Researcher: The target is an HPt domain-containing protein from Rhodospirillales: MPQPPPSPSEPPPANATPCDREILDMEPMLRNFGGPGPTVTMLYALFLENADELSRVLNERLALGDLDGVRLAAHSAAGAARTAGAGRVADLFGSVEEAALRGDAAVMRRDAAALDRALADVKILIARI

The starting binder is a nanobody, numbered sequentially along its chain: QVQLQESGGGLVQAGGSLRLSCAASGRFESLLNMAWFRQTPGKEREFVAAILIIIGRTLYADSVKGRLTISRGNAKNTVSLQMNVLKPDDTAVYYCAALVAGPSGAEIYWGQGTQVTVSS

Predicted structure:
């Protein structure tokens, strides 16, 4: 789908290119808590700590061949990411969850490996607020 | 659905202690985080402390470090906030919040709040 052309002299908002909103949609969090500030910063820190931990658990379970453990960690992390507005991270965790259900080790490893960069991209956007 | 029940609020003199508790009940697949927020009239809700339930990692607002401690409670799906060396500035309604994993993803639930009043 072609997008409308941007205004010639106006860059996108600092927090919202089309790619950036796919990485982290900040609008619901900012609206619910009155814009940028310490509370929003701490909520994103909480999300990142939770996502990092669930990624570690997921990788430990994957190394042990514990597919149910992979599925559970991925399911929980996908939900948390969707709530935070981190759509790409949520999609990766969701793909790992589905791959664990069908025993697709190659997809599990590929998409679990992609989580580090996807989370780093979220961190970059959070740092801009 | 998920319900959060706070308890332990009350009136205490400055320098005193209180222990708040919050219990999560209802239907959910897993409890991911529990947290405390506080709010004084006319101000936005302020983060106080959180615990990542799976690993027990804790986070604190700078204003409460060293005085308040969040920990797992003795009962299932319960957290506590031990509040020491309380100051009048700690007077607020304290809200428990939980990030809960369910069938359609994770959602945030809030308790009704419990009043903490610290007198000079």
């Amino acid at each position: 789908m072609p997008q409308p052309p941007p205004s010639p002299s106006e860059p996108p908002p600092a927090n919202a290119t089309p790619c950036d909103r796919e990485i982290l949609d900040m609008e619901p969090m900012l609206r619910n808590f009155g814009g940028p500030g310490p509370t929003v910063t701490m909520l994103y820190a909480l999300f990142l700590e939770n996502a990092d931990e669930l990624s570690r658990v997921l990788n430990e379970r994957l190394a042990l061949g514990d597919l149910d453990g992979v599925r559970l960690a991925a399911h929980s992390a996908a939900g948390a990411a969707r709530t935070a507005g981190a759509g790409r991270v949520a999609d990766l965790f969701g793909s790992v969850e589905e791959a664990a259900l069908r025993g697709d080790a190659a997809v599990m490893r590929r998409d679990a490996a992609a989580l580090d960069r996807a989370l780093a991209d979220v961190k970059i956007l959070i740092a801009r607020i | 659905q998920v319900q959060l029940q706070e308890s332990g609020g009350g009136l205490v003199q400055a320098g005193g202690s209180l222990r708040l508790s919050c219990a999560a009940s209802g239907r959910f697949e897993s409890l991911l985080n529990m947290a405390w927020f506080r709010q004084t009239p006319g101000k936005e809700r302020e983060f106080v402390a959180a615990i990542l339930i799976i690993i027990g990692r804790t986070l604190y607002a700078d204003s409460v470090k060293g005085r308040l401690t969040i920990s797992r409670g003795n009962a299932k799906n319960t957290v506590s906030l031990q509040m020491n060396v309380l100051k009048p500035d700690d007077t607020a309604v304290y809200y428990c919040a939980a990030l809960v994993a369910g069938p359609s993803g994770a959602e945030i639930y809030w308790g009704q709040g419990t009043q903490v009043t610290v007198s000079s």

Where does it sit?

Modeller: On a helical surface of the target, with hydrophobic Met42, Leu43 and Leu46, acidic Glu49 and Glu53, and a stretch from His75 to Thr83. All structures and outcomes here are computed, not measured. Each candidate alters the binder and is compared with the incumbent, the best design so far.

Researcher: Take leucine 52 to alanine and arginine 57 to glutamine in CDR2, with alanine 101 to lysine and glycine 102 to asparagine in CDR3. Is that a better binder?

Modeller: No, it is predicted to be poorer. Leu52 rests against the target's Leu46, Glu49 and Asn50, and Arg57 forms a salt bridge with Glu49. Losing that bulk and charge may hurt, but the candidate has no reliable pose to examine.

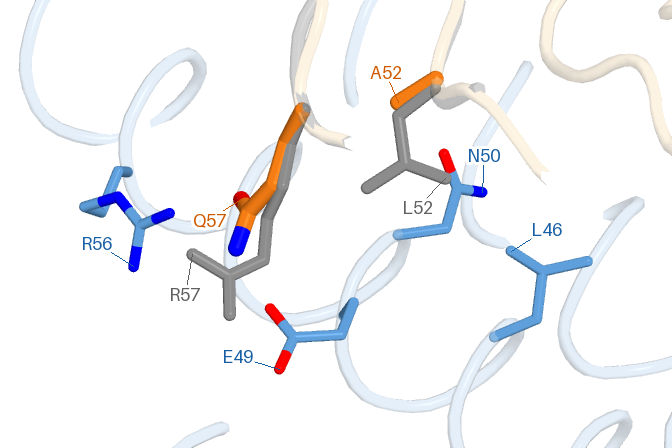
Arginine 57 to glutamine and leucine 52 to alanine on the earlier pose, with old side chains gray, new ones orange, and target Leu46, Glu49 and Asn50 blue. Only one of the repeated predictions is pictured each time, with dashes for its possible hydrogen bonds; some don't hold up in repeat predictions, and the text doesn't count them.

Researcher: After asparagine 33 to serine in CDR1 and leucine 52 to arginine, how well does it bind?

Modeller: Probably less well, by prediction. Both original residues touch the target's Leu46, and a shorter side chain and a charged one may cover it poorly. The placement is too uncertain to tell.

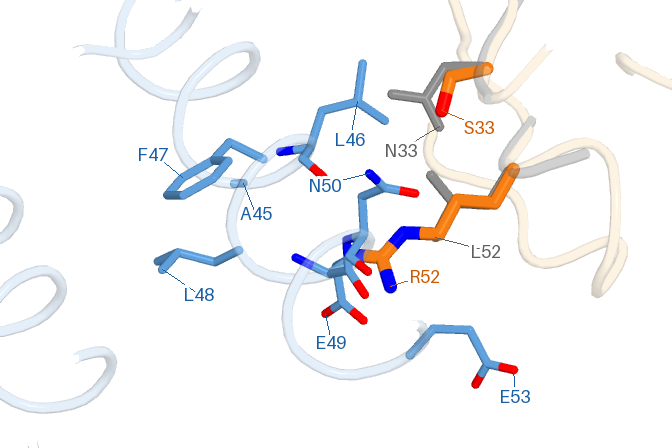
Leucine 52 to arginine and asparagine 33 to serine on the earlier pose, near target Leu46, Glu49 and Asn50.

Researcher: Summarise the effect of glutamate 29 to glycine and asparagine 33 to arginine, both in CDR1.

Modeller: Reduced predicted binding, with no dependable pose. Glycine cannot reproduce Glu29's side-chain hydrogen bonding at the target's His75, and arginine would bring charge beside the target's Leu46. Either could matter.

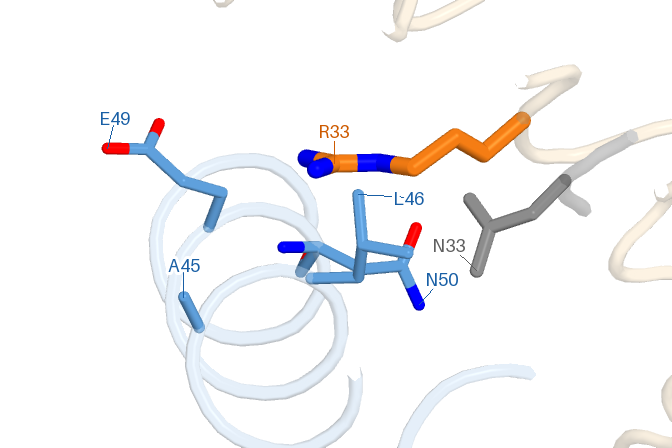
Asparagine 33 to arginine, with target Leu46, Glu49 and Asn50.

Researcher: With isoleucine 55 to arginine in CDR2 and alanine 101 to aspartate, does binding go down?

Modeller: No, predicted binding rises greatly, and this becomes the incumbent. Ala101 merely leans on the target's Ser76, whereas Asp101 adds hydrogen bonds to that serine, including its backbone. Arg55 keeps isoleucine's contact with the target's Glu53, where positive charge should suit, although the target's Arg56 is also close. The two replacements share the credit.

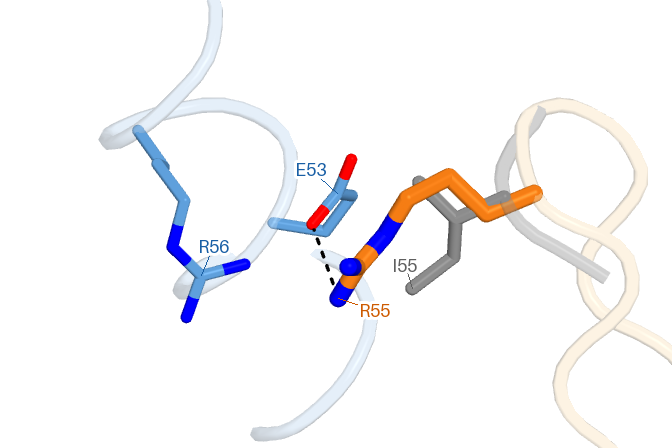
Isoleucine 55 to arginine, with target Glu53 and Arg56.

Researcher: Is binding lost with leucine 32 to arginine in CDR1, isoleucine 54 to valine and leucine 59 to lysine in CDR2, and glycine 102 to alanine?

Modeller: Yes, predicted binding declines sharply, and no clear pose emerges. On the target, Leu32 meets Ser76, Ile54 meets Leu54, and Leu59 covers Met42, Ala45 and Leu46. Lysine seems ill suited to that last, hydrophobic patch, though it is only one suspect.

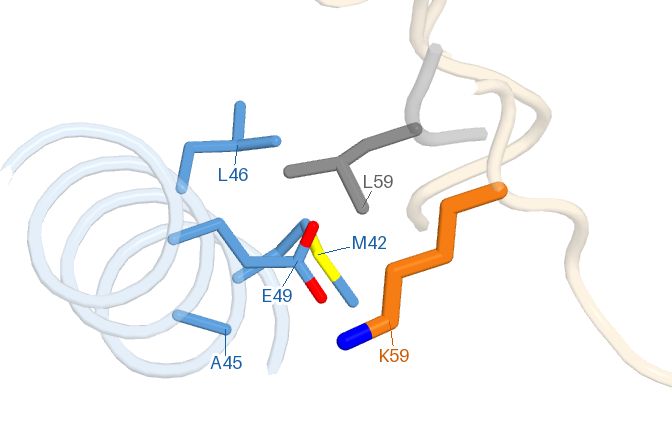
Leucine 59 to lysine, with target Met42, Ala45 and Leu46.

Researcher: Classify isoleucine 54 to histidine, leucine 59 to isoleucine, aspartate 101 to serine and, in CDR3, alanine 106 to leucine.

Modeller: Strongly affinity-reducing in the prediction, with the binding mode unresolved. Serine may not sustain Asp101's hydrogen bonds to the target's Ser76. Ala106 lies against the target's Gly79 with its backbone bonded to Thr83, a close approach that leucine could obstruct.

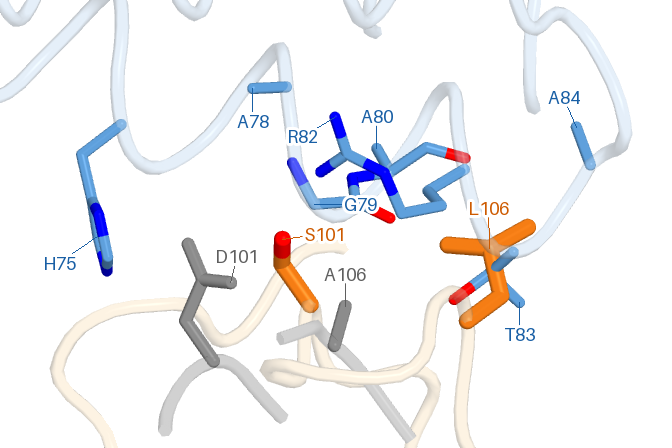
Alanine 106 to leucine and aspartate 101 to serine on the earlier pose, near target His75, Gly79 and Thr83.

Researcher: Does the binder improve with glutamate 29 to alanine, arginine 55 to proline, leucine 59 to glutamate and glycine 102 to serine?

Modeller: No, it is predicted to be far poorer and cannot be placed reliably. It gives up the side chains facing the target's His75 and Glu53, proline constrains CDR2, and glutamate brings charge to the patch Leu59 covers. Their effects cannot be separated.

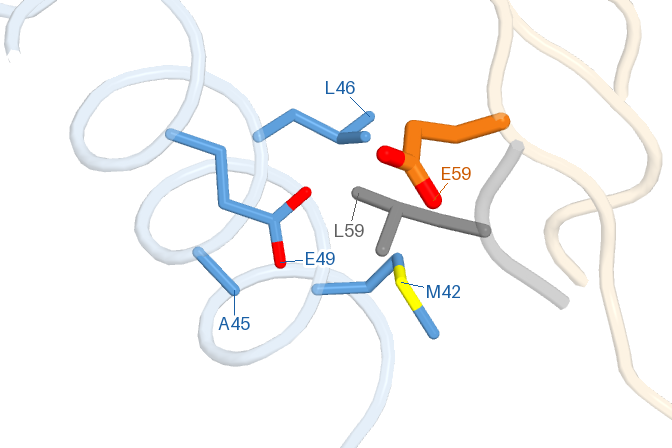
Leucine 59 to glutamate, with target Met42, Leu46 and Glu49.

Researcher: How does it bind after serine 30 to methionine in CDR1?

Modeller: Less well, the prediction suggests. Ser30 only grazes the target's Ser76, and methionine finds no lasting partner. Elsewhere, Leu52 loses the target's Asn50 and Leu59 loses Leu46, so the larger side chain may disturb the fit indirectly.

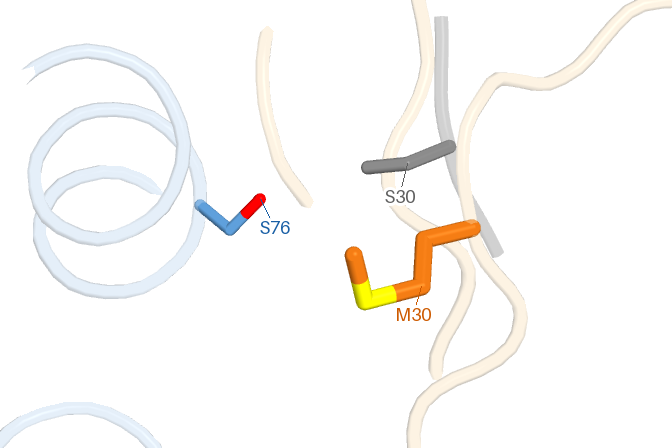
Serine 30 to methionine, with target Ser76.

Researcher: What is the consequence of arginine 57 to glycine with alanine 106 to aspartate?

Modeller: Greatly reduced predicted binding. Glycine removes the salt bridge to the target's Glu49, while aspartate would put a charge where alanine fits against the target's Gly79. Without a trustworthy pose, both explanations are tentative.

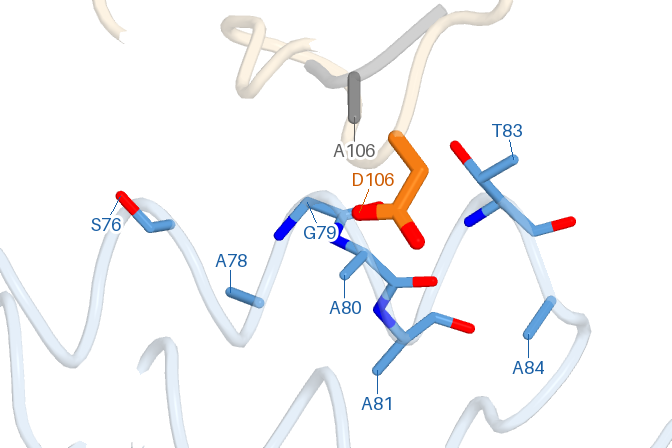
Alanine 106 to aspartate on the earlier pose, near target Gly79, Ala80 and Thr83.

Researcher: Does binding drop with leucine 32 to phenylalanine, leucine 52 to asparagine, arginine 55 to glycine and arginine 57 to serine?

Modeller: Yes, steeply in the prediction, and the pose is undetermined. CDR2 loses a hydrophobic side chain and two positive charges facing the target's Glu49 and Glu53, which plausibly leaves that surface poorly covered. Phenylalanine also adds bulk near the target's Ser76.

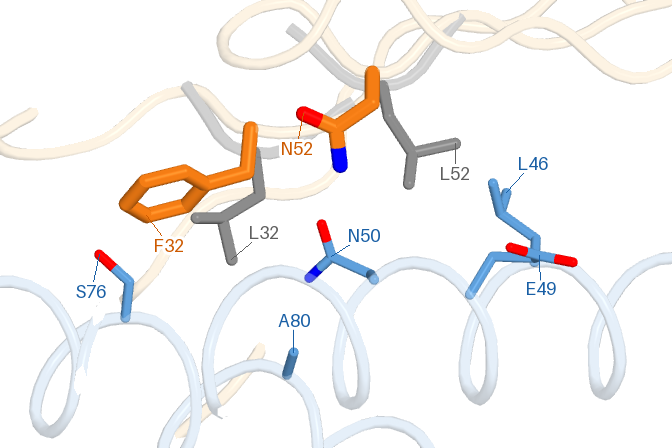
Leucine 52 to asparagine and leucine 32 to phenylalanine on the earlier pose, near target Leu46, Asn50 and Ser76.

Researcher: Is binding lost with asparagine 33 to phenylalanine?

Modeller: No, a large gain is predicted, making this the incumbent. Asparagine touches the target's Leu46, while the ring reaches both Leu46 and Asn50, probably burying the leucine better. The binder's framework also adjusts, with its Phe37 gaining the target's Met42 and its Phe47 exchanging the target's Thr39 for Leu46.

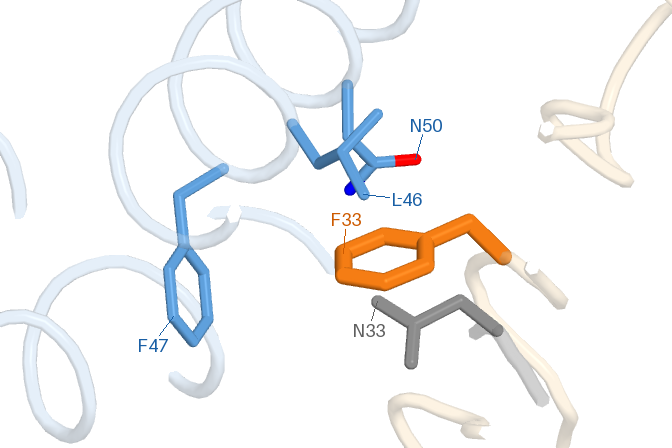
Asparagine 33 to phenylalanine, with target Leu46, Phe47 and Asn50.

Researcher: How would you classify alanine 50 to valine in CDR2?

Modeller: Predicted to be affinity-reducing. Either residue contacts the target's Leu46. The framework gains some packing, but Glu29 loses its hydrogen bond to the target's His75. Valine's extra bulk may nudge the binder out of its preferred fit.

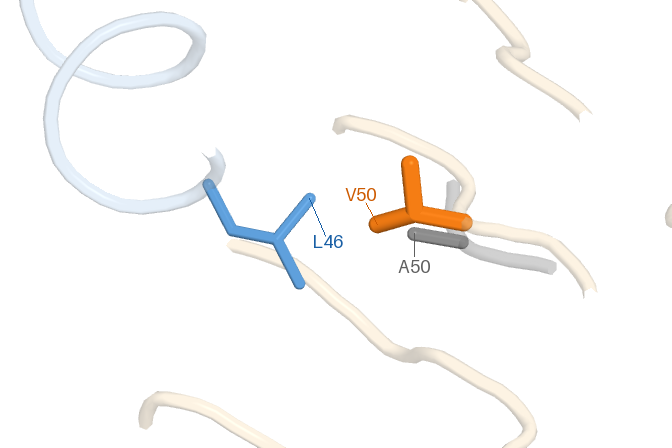
Alanine 50 to valine, with target Leu46.

Researcher: Is it a better binder with serine 30 to asparagine, phenylalanine 33 to glutamine, leucine 52 to valine and, in CDR3, leucine 99 to valine?

Modeller: No, a much poorer one is predicted, with no convincing pose. It removes the ring from the target's Leu46, shortens the side chain against Glu49 and Asn50, and trims the leucine touching the target's Phe47. Reduced hydrophobic coverage is a reasonable guess.

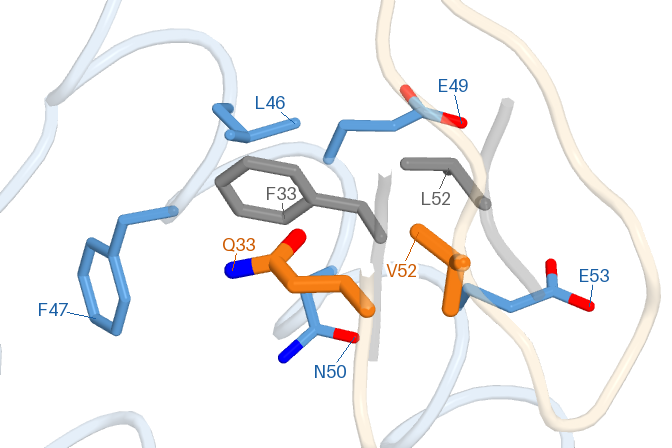
Phenylalanine 33 to glutamine and leucine 52 to valine, with target Leu46, Glu49 and Asn50.

Researcher: How well does it bind after leucine 32 to glycine, leucine 52 to isoleucine, arginine 57 to tyrosine and, in CDR3, glycine 105 to threonine?

Modeller: Probably better, by prediction, so all four carry forward. Ile52 retains the target's Glu49 and Asn50 and adds Glu53. Tyr57 trades the Glu49 salt bridge for packing on both glutamates, and removes a positive charge near the target's Arg56. Gly32 and Thr105 make only faint contact, while Ala106 gains a backbone hydrogen bond with the target's Gly79. Broader coverage may explain the gain, but no single replacement can claim it.

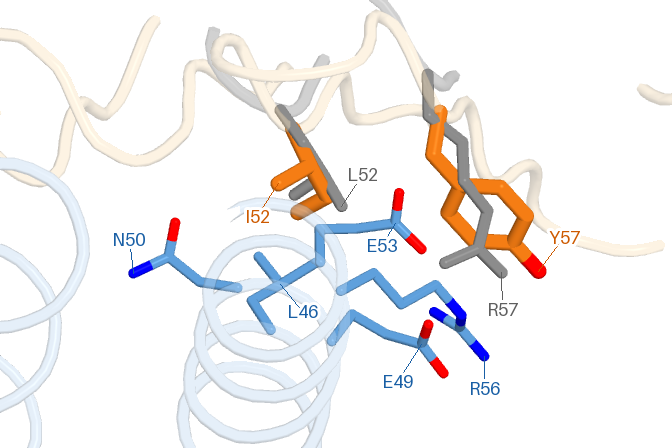
Leucine 52 to isoleucine and arginine 57 to tyrosine, with target Glu49, Asn50, Glu53 and Arg56.

Researcher: Summarise arginine 55 to histidine.

Modeller: Much weaker predicted binding. In this incumbent, Arg55 lies along the target's Glu53, Arg56 and Val57 and forms salt bridges with Glu53 and Glu60. Histidine still touches Glu53 and Val57 but makes neither bridge, presumably because it is shorter and mostly uncharged.

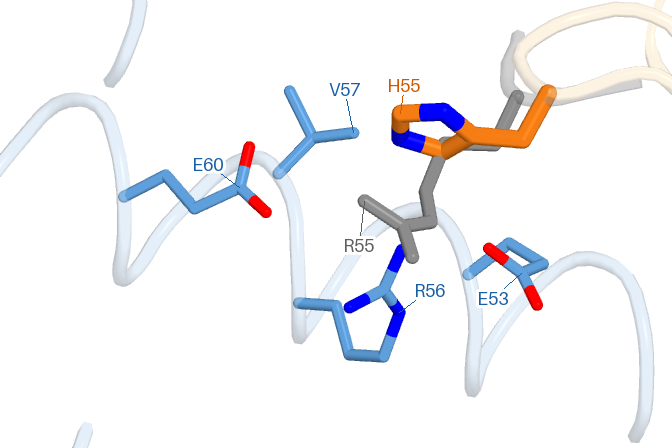
Arginine 55 to histidine, with target Glu53, Val57 and Glu60.

Researcher: Does binding go down with arginine 55 to tyrosine and, in CDR3, proline 103 to phenylalanine?

Modeller: Yes, a large fall is predicted. Tyr55 packs against the target's Leu54 and Val57 without salt bridges, and both Ile52 and Ile54 lose the target's Glu53. Pro103 brushes the target's His75, while phenylalanine there makes no stable contact. The missing charge seems the likelier cause.

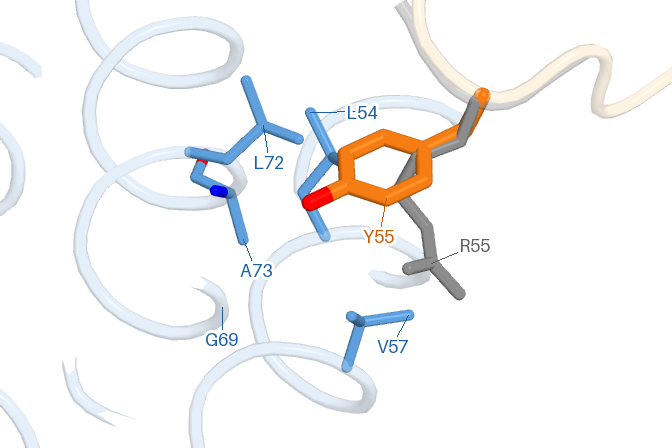
Arginine 55 to tyrosine, with the old binder laid onto the new pose, near target Leu54 and Val57.

Researcher: Is binding lost with leucine 99 to threonine?

Modeller: Yes, predicted binding declines greatly. Leu99 rests on the target's Phe47, whereas the smaller, polar threonine holds no contact. The binder shifts, and its framework phenylalanines leave the target's Met42 and Leu46 for Thr39. This suggests the leucine helps fix its orientation.

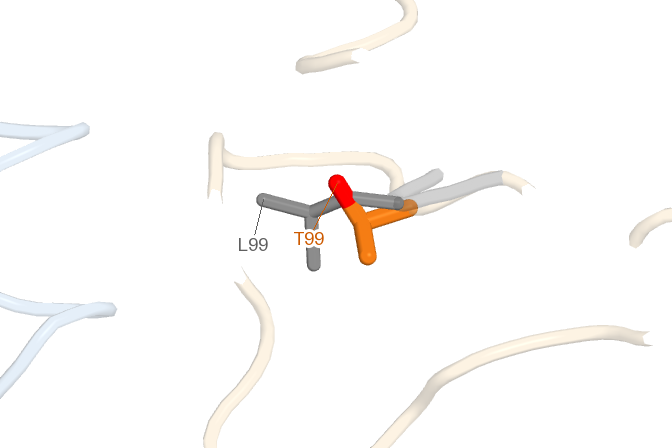
Leucine 99 to threonine, with the old binder laid onto the new pose and no target residue close enough to draw.

Researcher: Classify arginine 55 to tyrosine on its own.

Modeller: Strongly affinity-reducing, as predicted for the pair, so the replacement at 103 is not needed for a large loss. Tyrosine contacts the target's Glu53, Leu54 and Val57, but both salt bridges disappear and the pose moves. As with histidine, ring packing apparently cannot replace the charge.

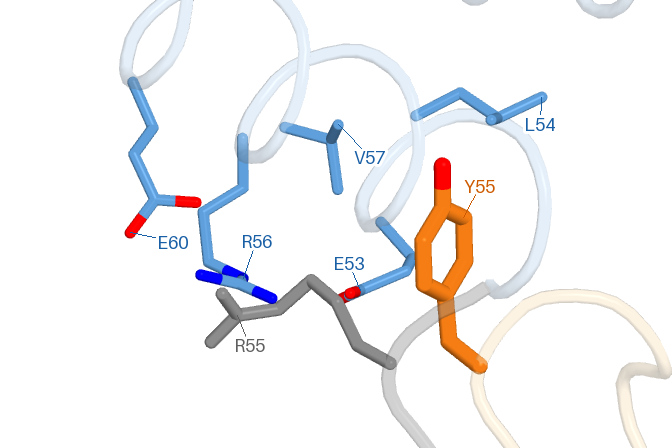
Arginine 55 to tyrosine, with target Glu53, Leu54, Val57 and Glu60.

Researcher: Which design is best overall?

Modeller: The incumbent carrying Gly32, Phe33, Ile52, Arg55, Tyr57, Asp101 and Thr105. It has a confidently modelled interface and is predicted to bind far better than the start: QVQLQESGGGLVQAGGSLRLSCAASGRFESLGFMAWFRQTPGKEREFVAAIIIIRGYTLYADSVKGRLTISRGNAKNTVSLQMNVLKPDDTAVYYCAALVDGPSTAEIYWGQGTQVTVSS

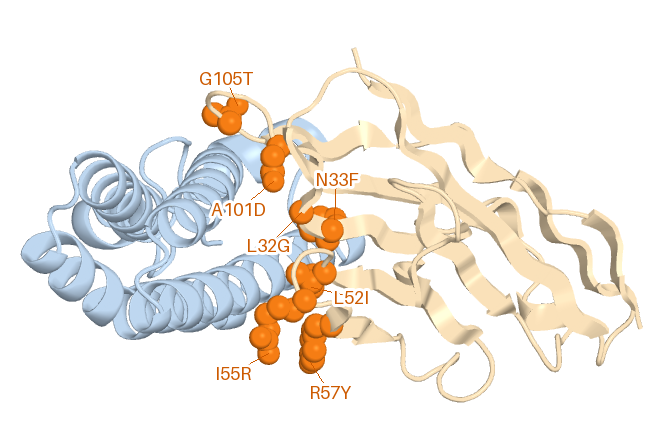
The final complex, with the target pale blue, the binder pale orange, and side chains differing from the start as orange spheres.

Researcher: What does this target want from a binder?

Modeller: The predictions favor hydrophobic coverage beside a well-placed positive charge. Single replacements give the firmest evidence, supporting the binder's Phe33 on the target's Leu46, Leu99 on the target's Phe47, and Arg55 reaching the target's Glu53 and Glu60. The binder's framework Phe37 and Phe47 extend that coverage over the target's Met42.

Combined replacements support, less directly, Ile52 and Tyr57 across the target's Glu49 and Glu53, and Asp101 hydrogen-bonded to the target's Ser76. The modelled interface also keeps Glu29 bonded to the target's His75 and a small Ala106 near the target's Gly79 and Thr83.

The predictions disfavor histidine or tyrosine at binder position 55, threonine at 99, and the added bulk of methionine at 30 or valine at 50. Charged residues at 33, 52, 59 or 106 also appear only in weaker candidates, but always alongside other replacements, so that warning is less certain.